Q: The target is a bacterial DUF4435 domain-containing protein, with this sequence: MGTNSIKSNLSKETAISQIKLSLGADIKKENMIIVVEGQDDIKFLRKFCKPNTKIFESYSGKQGVEEIICSKIINDFRVIGIRDKDYCNTPIYNRIFFYDKCCLEMMILSFDEIFESLYSEFYNGKINSYELKELIFKELYKISITRKYNEENGLSIKFSGLNFNNLITNDKLELPTFINELKKINSGKYIPNFERLLNSKVEEEVDYFNITNGHDFLYFFKTICDKSKNNTTGISKDAIPSALRTSFSKIHFKLTKLYQTTKEYCKNNTLYLWDC

The starting design is a 94-residue minibinder: GIDDLSDDELEAAFRRIISLAERLDAIDDPEESERFLRENADFVGEFFFGGDLDADFDPEVLKDIAERFGIDVDEEQYDKMFVLHGRTRMLLRQ

A model of the two together, with the target as the first chain:
């Protein structure tokens, strides 16, 4: 029996058991449970939730969120999922909700003043704020469409482990280096000829917030900011993500489609989720 | 799995996989594409997975089969076969 099978079964069973125990402990059936992909989601959402709301990390990213919510075992209107939309073309399942845009970070950054705040705090170079944001989106576009192609075709290519310090020279993405690092990360897997695929693409007018991976954006931004300071002490890995989350207020949240749709869901089921 | 096939059966199955991959690539309509995958899921699934959807398929297996039978498969055709592989796995896991 494979090690992944054993870990997956134990992780799934543990997550379901913890949720069921939380549901059973709520005798008045008043408290909601949110299932999310990771710890950053928990840190983000907890400041908007009513005090007794519990937020659980999925055992398997967005797939685990769907498996938990669609489970016949967890069939309770108090339990919802919130996950990244990524490149999903399918309708939202009635108890799974997406962040606006591609993902959490893109939802936050879609409010213009938030990037301005990150720019002012971390960037010391010559490129103005608007041009810098556009530069990052445009340079990331090739990675973004590679991620989309991967997900849409089930190729199971891993992108974790890309070192943006090696990928960026003079504020530009090095495409051959990116492809080579992707191949190294995915040893033993088939990797399509992305250089041919990407060189044939005509760039369309795109809402970059709907296609850009948030971690890629923040990593690229950090890399540029580190180089703009011309020092050996880099920005800590948690500084930009933390600043991003703290700049997003209850006023911003109430303007999101995520807030509006979850509020409507709660109203329709006589439930209460947000403390905004 | 493909290990149980005679040489003639294996060659025929491999040529059919190439053909299905080419045909999938030629379909623009998402609903037609999904229907095509469903119609061929049993054959494609048996070829690539043999009953274990969680195992990674070794890309060297396809190259070994092509070499064994003297079949000239270019890089684009390999890309298409792995799209067929990946999309069929996604369908079967649902």
């Amino acid at each position: 029996m494979g090690t992944n099978s054993i870990k997956s079964n134990l992780s799934k069973e543990t997550a379901i058991s913890q949720i069921k125990l939380s549901l059973g402990a709520d005798i008045k059936k008043e408290n909601m449970i949110i299932v999310v992909e990771g710890q950053d989601d928990i840190k983000f959402l907890r400041k908007f939730c009513k005090p007794n709301t519990k937020i659980f990390e999925s055992y398997s990213g967005k797939q685990g969120v769907e498996e938990i919510i669609c489970s016949k075992i967890i069939n309770d209107f108090r339990v919802i999922g919130i996950r990244d939309k990524d490149y999903c073309n399918t309708p939202i399942y009635n108890r799974i909700f997406f962040y606006d845009k591609c993902c959490l970070e893109m939802m936050i950054l879609s409010f213009d003043e938030i990037f301005e705040s990150l720019y002012s705090e971390f960037y010391n170079g010559k490129i103005n704020s608007y041009e810098l944001k556009e530069l990052i989106f445009k340079e990331l576009y090739k990675i973004s469409i590679t991620r989309k192609y991967n997900e849409e075709n089930g190729l199971s290519i891993k992108f974790s482990g890309l070192n943006f310090n090696n990928l960026i020279t003079n504020d530009k993405l090095e495409l051959p280096t990116f492809i080579n690092e992707l191949k190294k990360i995915n040893s033993g897997k088939y990797i399509p000829n992305f250089e041919r695929l990407l060189n044939s693409k005509v760039e369309e007018e795109v809402d970059y917030f709907n296609i850009t991976n948030g971690h890629d954006f923040l990593y690229f931004f950090k890399t540029i900011c580190d180089k703009s300071k011309n020092n050996t002490t880099g920005i800590s890995k948690d500084a930009i993500p933390s600043a991003l989350r703290t700049s997003f207020s209850k006023i911003h949240f109430k303007l999101t489609k995520l807030y509006q749709t979850t509020k409507e869901y709660c109203k329709n089921n006589t439930l209460y989720l947000w403390d905004c | 799995g493909i290990d149980d096939l005679s040489d003639d059966e294996l060659e025929a199955a491999f040529r059919r996989i190439i053909s299905l991959a080419e045909r999938l690539d030629a379909i623009d309509d998402p609903e037609e594409s999904e229907r095509f995958l469903r119609e061929n899921a049993d054959f494609v699934g048996e070829f690539f997975f043999g009953g274990d959807l969680d195992a990674d398929f070794d890309p060297e297996v396809l190259k070994d089969i092509a070499e064994r039978f003297g079949i000239d498969v270019d890089e684009e055709q390999y890309d298409k076969m792995f799209v067929l592989h990946g999309r069929t796995r996604m369908l079967l896991r649902q």

A: Every structure and binding outcome here is a computed prediction, not a laboratory measurement.

Q: V83, in the binder's helix 4, rests against the target's N153. What's V83Y likely to do to binding?

A: Likely diminish it sharply. The model cannot place this variant on the target with confidence. Tyrosine is much larger than valine, so it probably crowds the space beside N153.

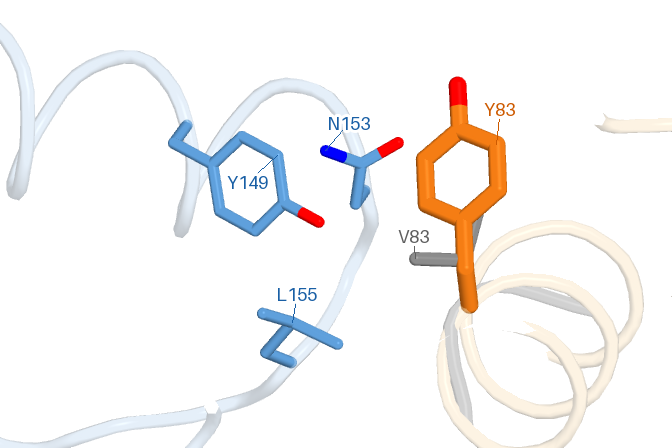
V83Y laid onto the earlier design's pose near Y149, N153 and L155, with the old side chain gray, the new one orange and target residues blue. Only one of the repeated predictions is pictured each time, with dashes for its possible hydrogen bonds; the text counts only contacts that most of the models share.

Q: Also in helix 4, F82 lies against the target's Y190, and M90 against N153 and G154. What verdict would you give F82E with M90E?

A: Unfavourable; predicted binding goes down. The binder sits differently, and neither glutamate keeps a stable contact. Charged groups may be costly to bury where nonpolar ones lay, but the two effects can't be separated.

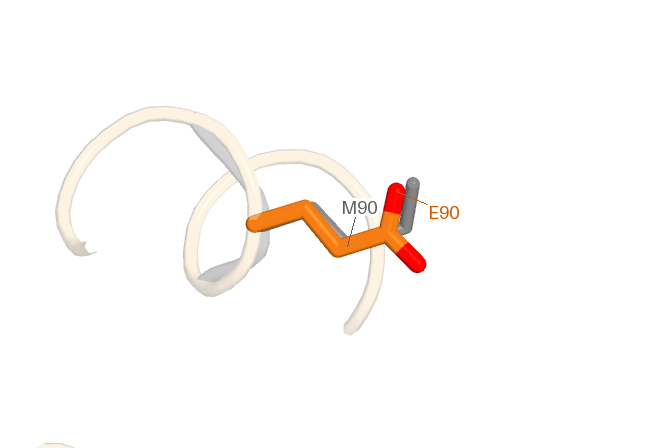
M90E, with the old binder laid onto the new pose and no target residue close enough to draw.

Q: Claim: M90H alone, changing the residue against the target's N153 and G154, makes a better binder than the starting design. Agree or disagree?

A: Disagree; it is predicted to bind far worse, with no reliable placement on the target. Methionine is flexible and nonpolar, and may mould to this loop in a way a rigid, polar ring cannot.

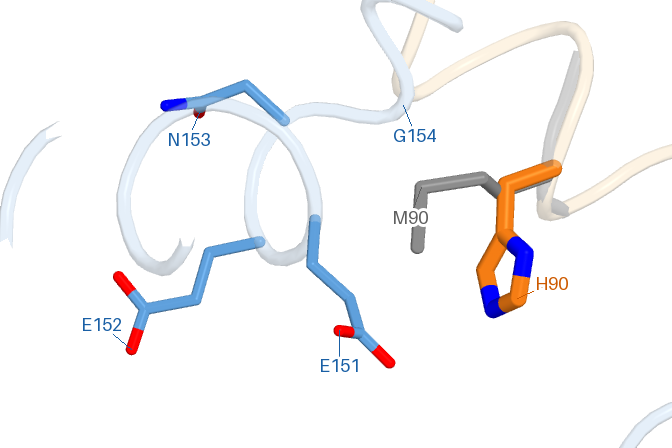
M90H laid onto the earlier design's pose, near the target's E151, E152, N153 and G154.

Q: L5 sits in a binder loop and has no lasting contact with the target. What's L5M likely to do?

A: Likely enhance binding, and this variant becomes the current lead. M5 doesn't engage the target either, so the contacts don't explain the gain.

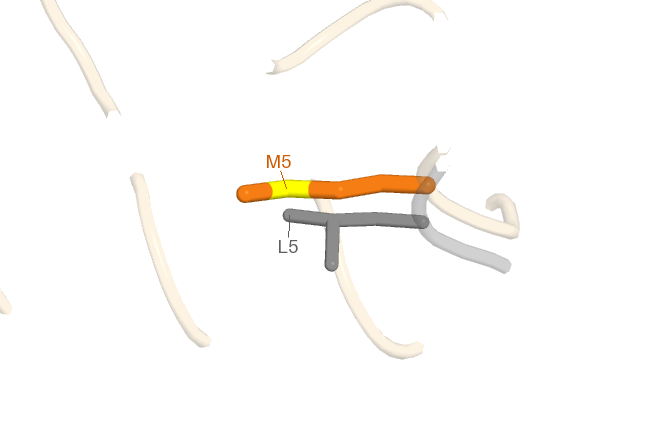
L5M, with no target residue close enough to draw.

Q: E75, in helix 4, touches and hydrogen-bonds to the target's N193, and forms a salt bridge with R196. What's your verdict on E75Y?

A: Unfavourable; computed binding falls below that of the current lead. Y75 loses those interactions and only grazes the target's Y190. A neutral ring cannot form the salt bridge, which suggests the negative charge matters here.

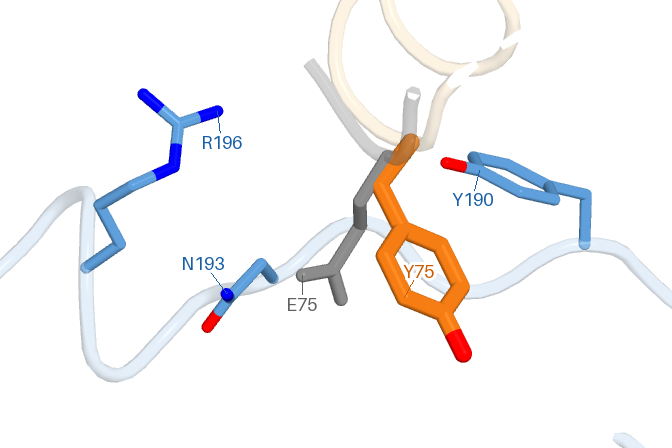
E75Y with the target's Y190, N193 and R196.

Q: In the current lead, F82 rests on the target's Y190, and R89, further along helix 4, hydrogen-bonds to S156. Claim: F82L with R89Y binds better. Agree or disagree?

A: Disagree; the prediction is much worse. L82 still meets Y190 and adds P192, but Y89 holds no stable contact, and the binder's D79 loses a backbone hydrogen bond with Y190. The missing link to S156 may contribute, though this variant alone can't apportion the loss.

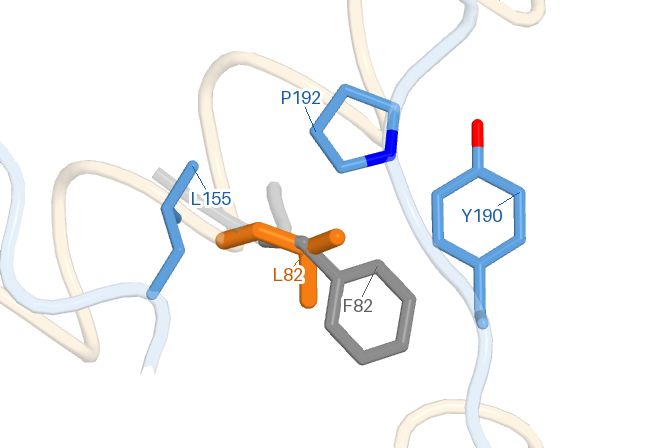
F82L with the target's L155, Y190 and P192.

Q: D79, in helix 4, hydrogen-bonds to the target's Y190, lies against Y190 and P192, and forms a salt bridge with R196. G86, in the same helix, just brushes N153 and G154. What are D79Y and G86H likely to do together?

A: Likely weaken binding greatly; no dependable bound structure emerges. Tyrosine removes the charge that pairs with R196, while histidine adds bulk where glycine has no side chain. Either could be responsible.

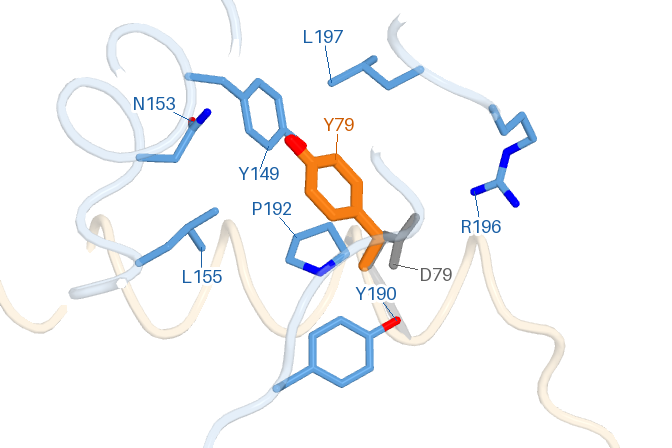
D79Y laid onto the earlier design's pose, near the target's Y149, N153, L155, Y190, P192, R196 and L197.

Q: What verdict would you give F82H, replacing the ring that lies against the target's Y190?

A: Favourable; predicted binding goes up, and F82H joins L5M in the current lead. H82 nestles against L155 and P192 as well as Y190. Elsewhere on the binder, F57 reaches Y190 and M90 reaches E152, while D79 trades its backbone hydrogen bond with Y190 for a bond to the backbone of N193. A smaller ring that is still flat may let the surfaces settle together better.

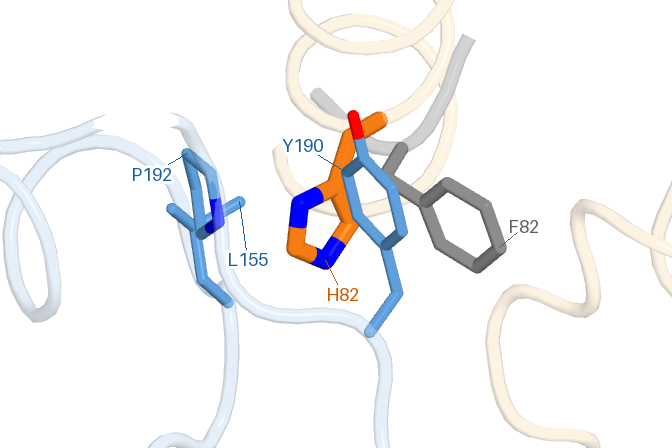
F82H with the target's L155, Y190 and P192.

Q: R87, in helix 4, leans on the target's N153, and their backbones share a hydrogen bond. Claim: R87H improves on the current lead. Agree or disagree?

A: Disagree; it is expected to bind far worse. H87 keeps both interactions and even adds a hydrogen bond to N153, while the binder's M90 loses touch with E152. That hardly explains so large a drop. Arginine's positive charge may suit the acidic E152 nearby, although no salt bridge is predicted.

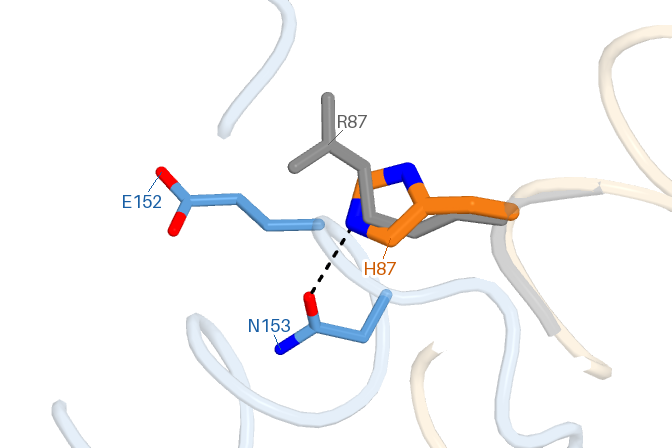
R87H with the target's E152 and N153.

Q: E76, in helix 4, only skims the target's R196 in the current lead, and R87 has its contacts with N153. What are E76L and R87F likely to do?

A: Likely reduce binding severely, leaving the binder's position uncertain. Both replace charged residues with hydrophobic ones beside polar target residues. Given the histidine result, losing R87 may be enough, but neither substitution is isolated here.

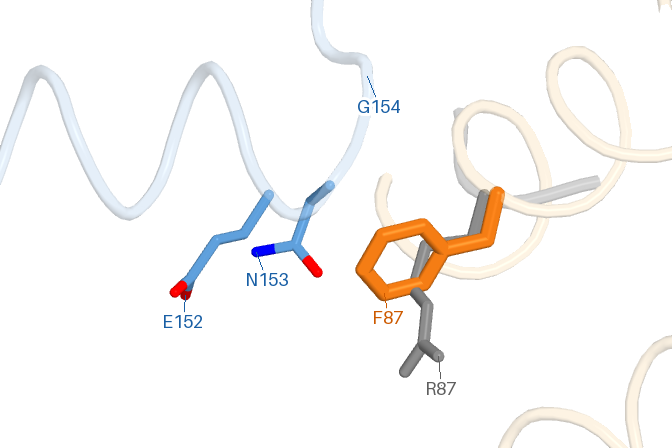
R87F laid onto the earlier design's pose, near the target's E152, N153 and G154.

Q: What verdict would you give R89Y by itself, changing the arginine that hydrogen-bonds to the target's S156?

A: Unfavourable; modelled binding drops steeply. Y89 finds no stable partner. The binder's F57 also leaves Y190, and D79 loses both P192 and its bond to the N193 backbone. Arginine's long reach to S156 probably helps seat the whole helix, and losing it could account for the earlier result with F82L too.

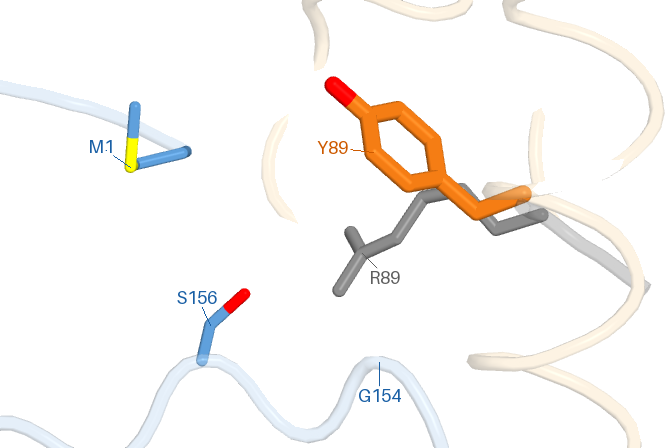
R89Y with the target's M1, G154 and S156.

Q: P59, in the binder's helix 3, sits against the target's Y190. Claim: P59W binds better than the current lead. Agree or disagree?

A: Disagree; it is predicted to be much weaker. W59 still touches Y190, and D79 regains its backbone hydrogen bond with that residue, but the binder loses F57's contact with Y190 and R89's bond to S156. The bulky ring probably shifts the binder out of its better fit.

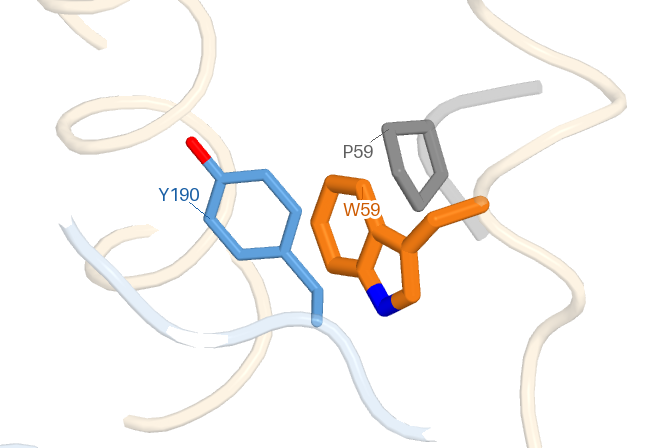
P59W with the target's Y190.

Q: E31, in helix 2, makes no lasting target contact, while P59 touches Y190. What's E31A with P59V likely to do?

A: Likely strengthen binding, and both substitutions pass into the current lead. V59 keeps the contact with Y190, and A31 still has no partner on the target. Compact valine may fit where tryptophan is too large, and alanine may stabilize its helix, but neither can be credited alone.

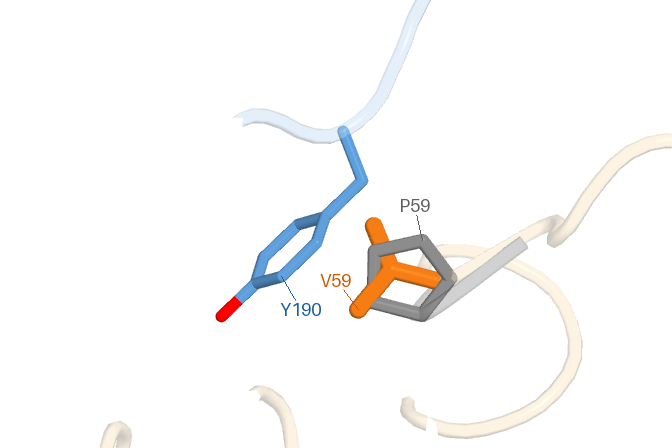
P59V with the target's Y190.

Q: D25, in helix 1, has no stable contact with the target. What's your verdict on D25S?

A: Neutral; predicted binding is about flat, so the current lead keeps D25. S25 makes no stable contact either, which plausibly explains the indifference.

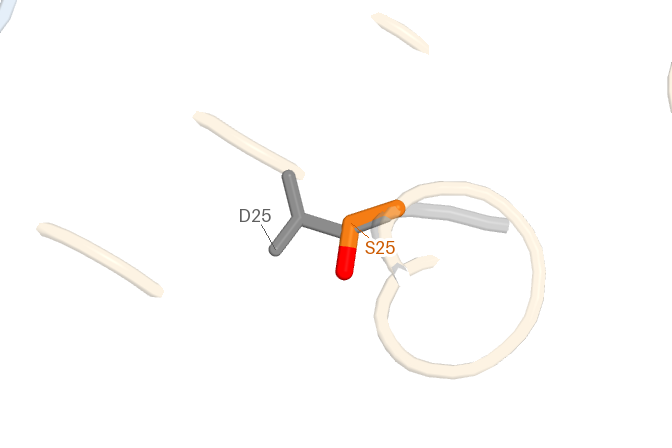
D25S, with no target residue close enough to draw.

Q: Which design is best overall?

A: The one carrying L5M, E31A, P59V and F82H. It has a confidently modelled interface and is predicted to bind far better than the starting design. Its sequence is: GIDDMSDDELEAAFRRIISLAERLDAIDDPAESERFLRENADFVGEFFFGGDLDADFDVEVLKDIAERFGIDVDEEQYDKMHVLHGRTRMLLRQ

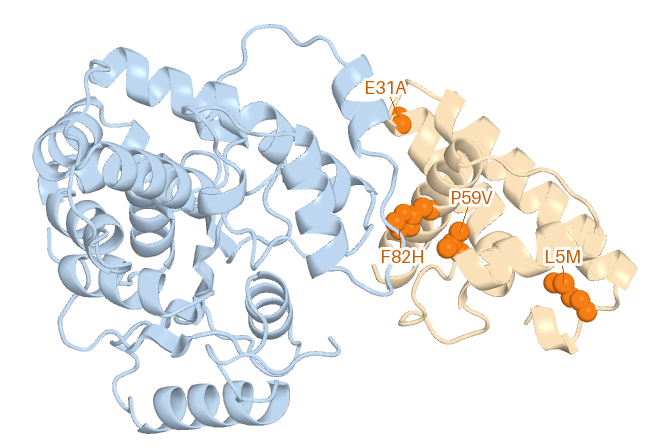
The whole final complex, with the target pale blue, the binder pale orange and side chains that differ from the start as orange spheres.

Q: What does this target want from a binder?

A: The predictions favor a helix spanning the target's N153–S156 and Y190–R196 patches. The binder's acidic E75 and D79 pair with R196 and hydrogen-bond to N193, with E76 alongside. Around Y190, they favor histidine at binder position 82 and a compact side chain such as valine at 59, with F57 adding contact. Along the other patch, they favor small V83 and flexible, nonpolar M90 against N153, arginine at 87 beside it, and arginine at 89 reaching S156.

They disfavor large aromatics at 59 and 83, histidine at 90, and rings in place of the charged residues at 75, 87 and 89. The case against changing E76, D79 or G86 is less certain, since it rests on paired substitutions.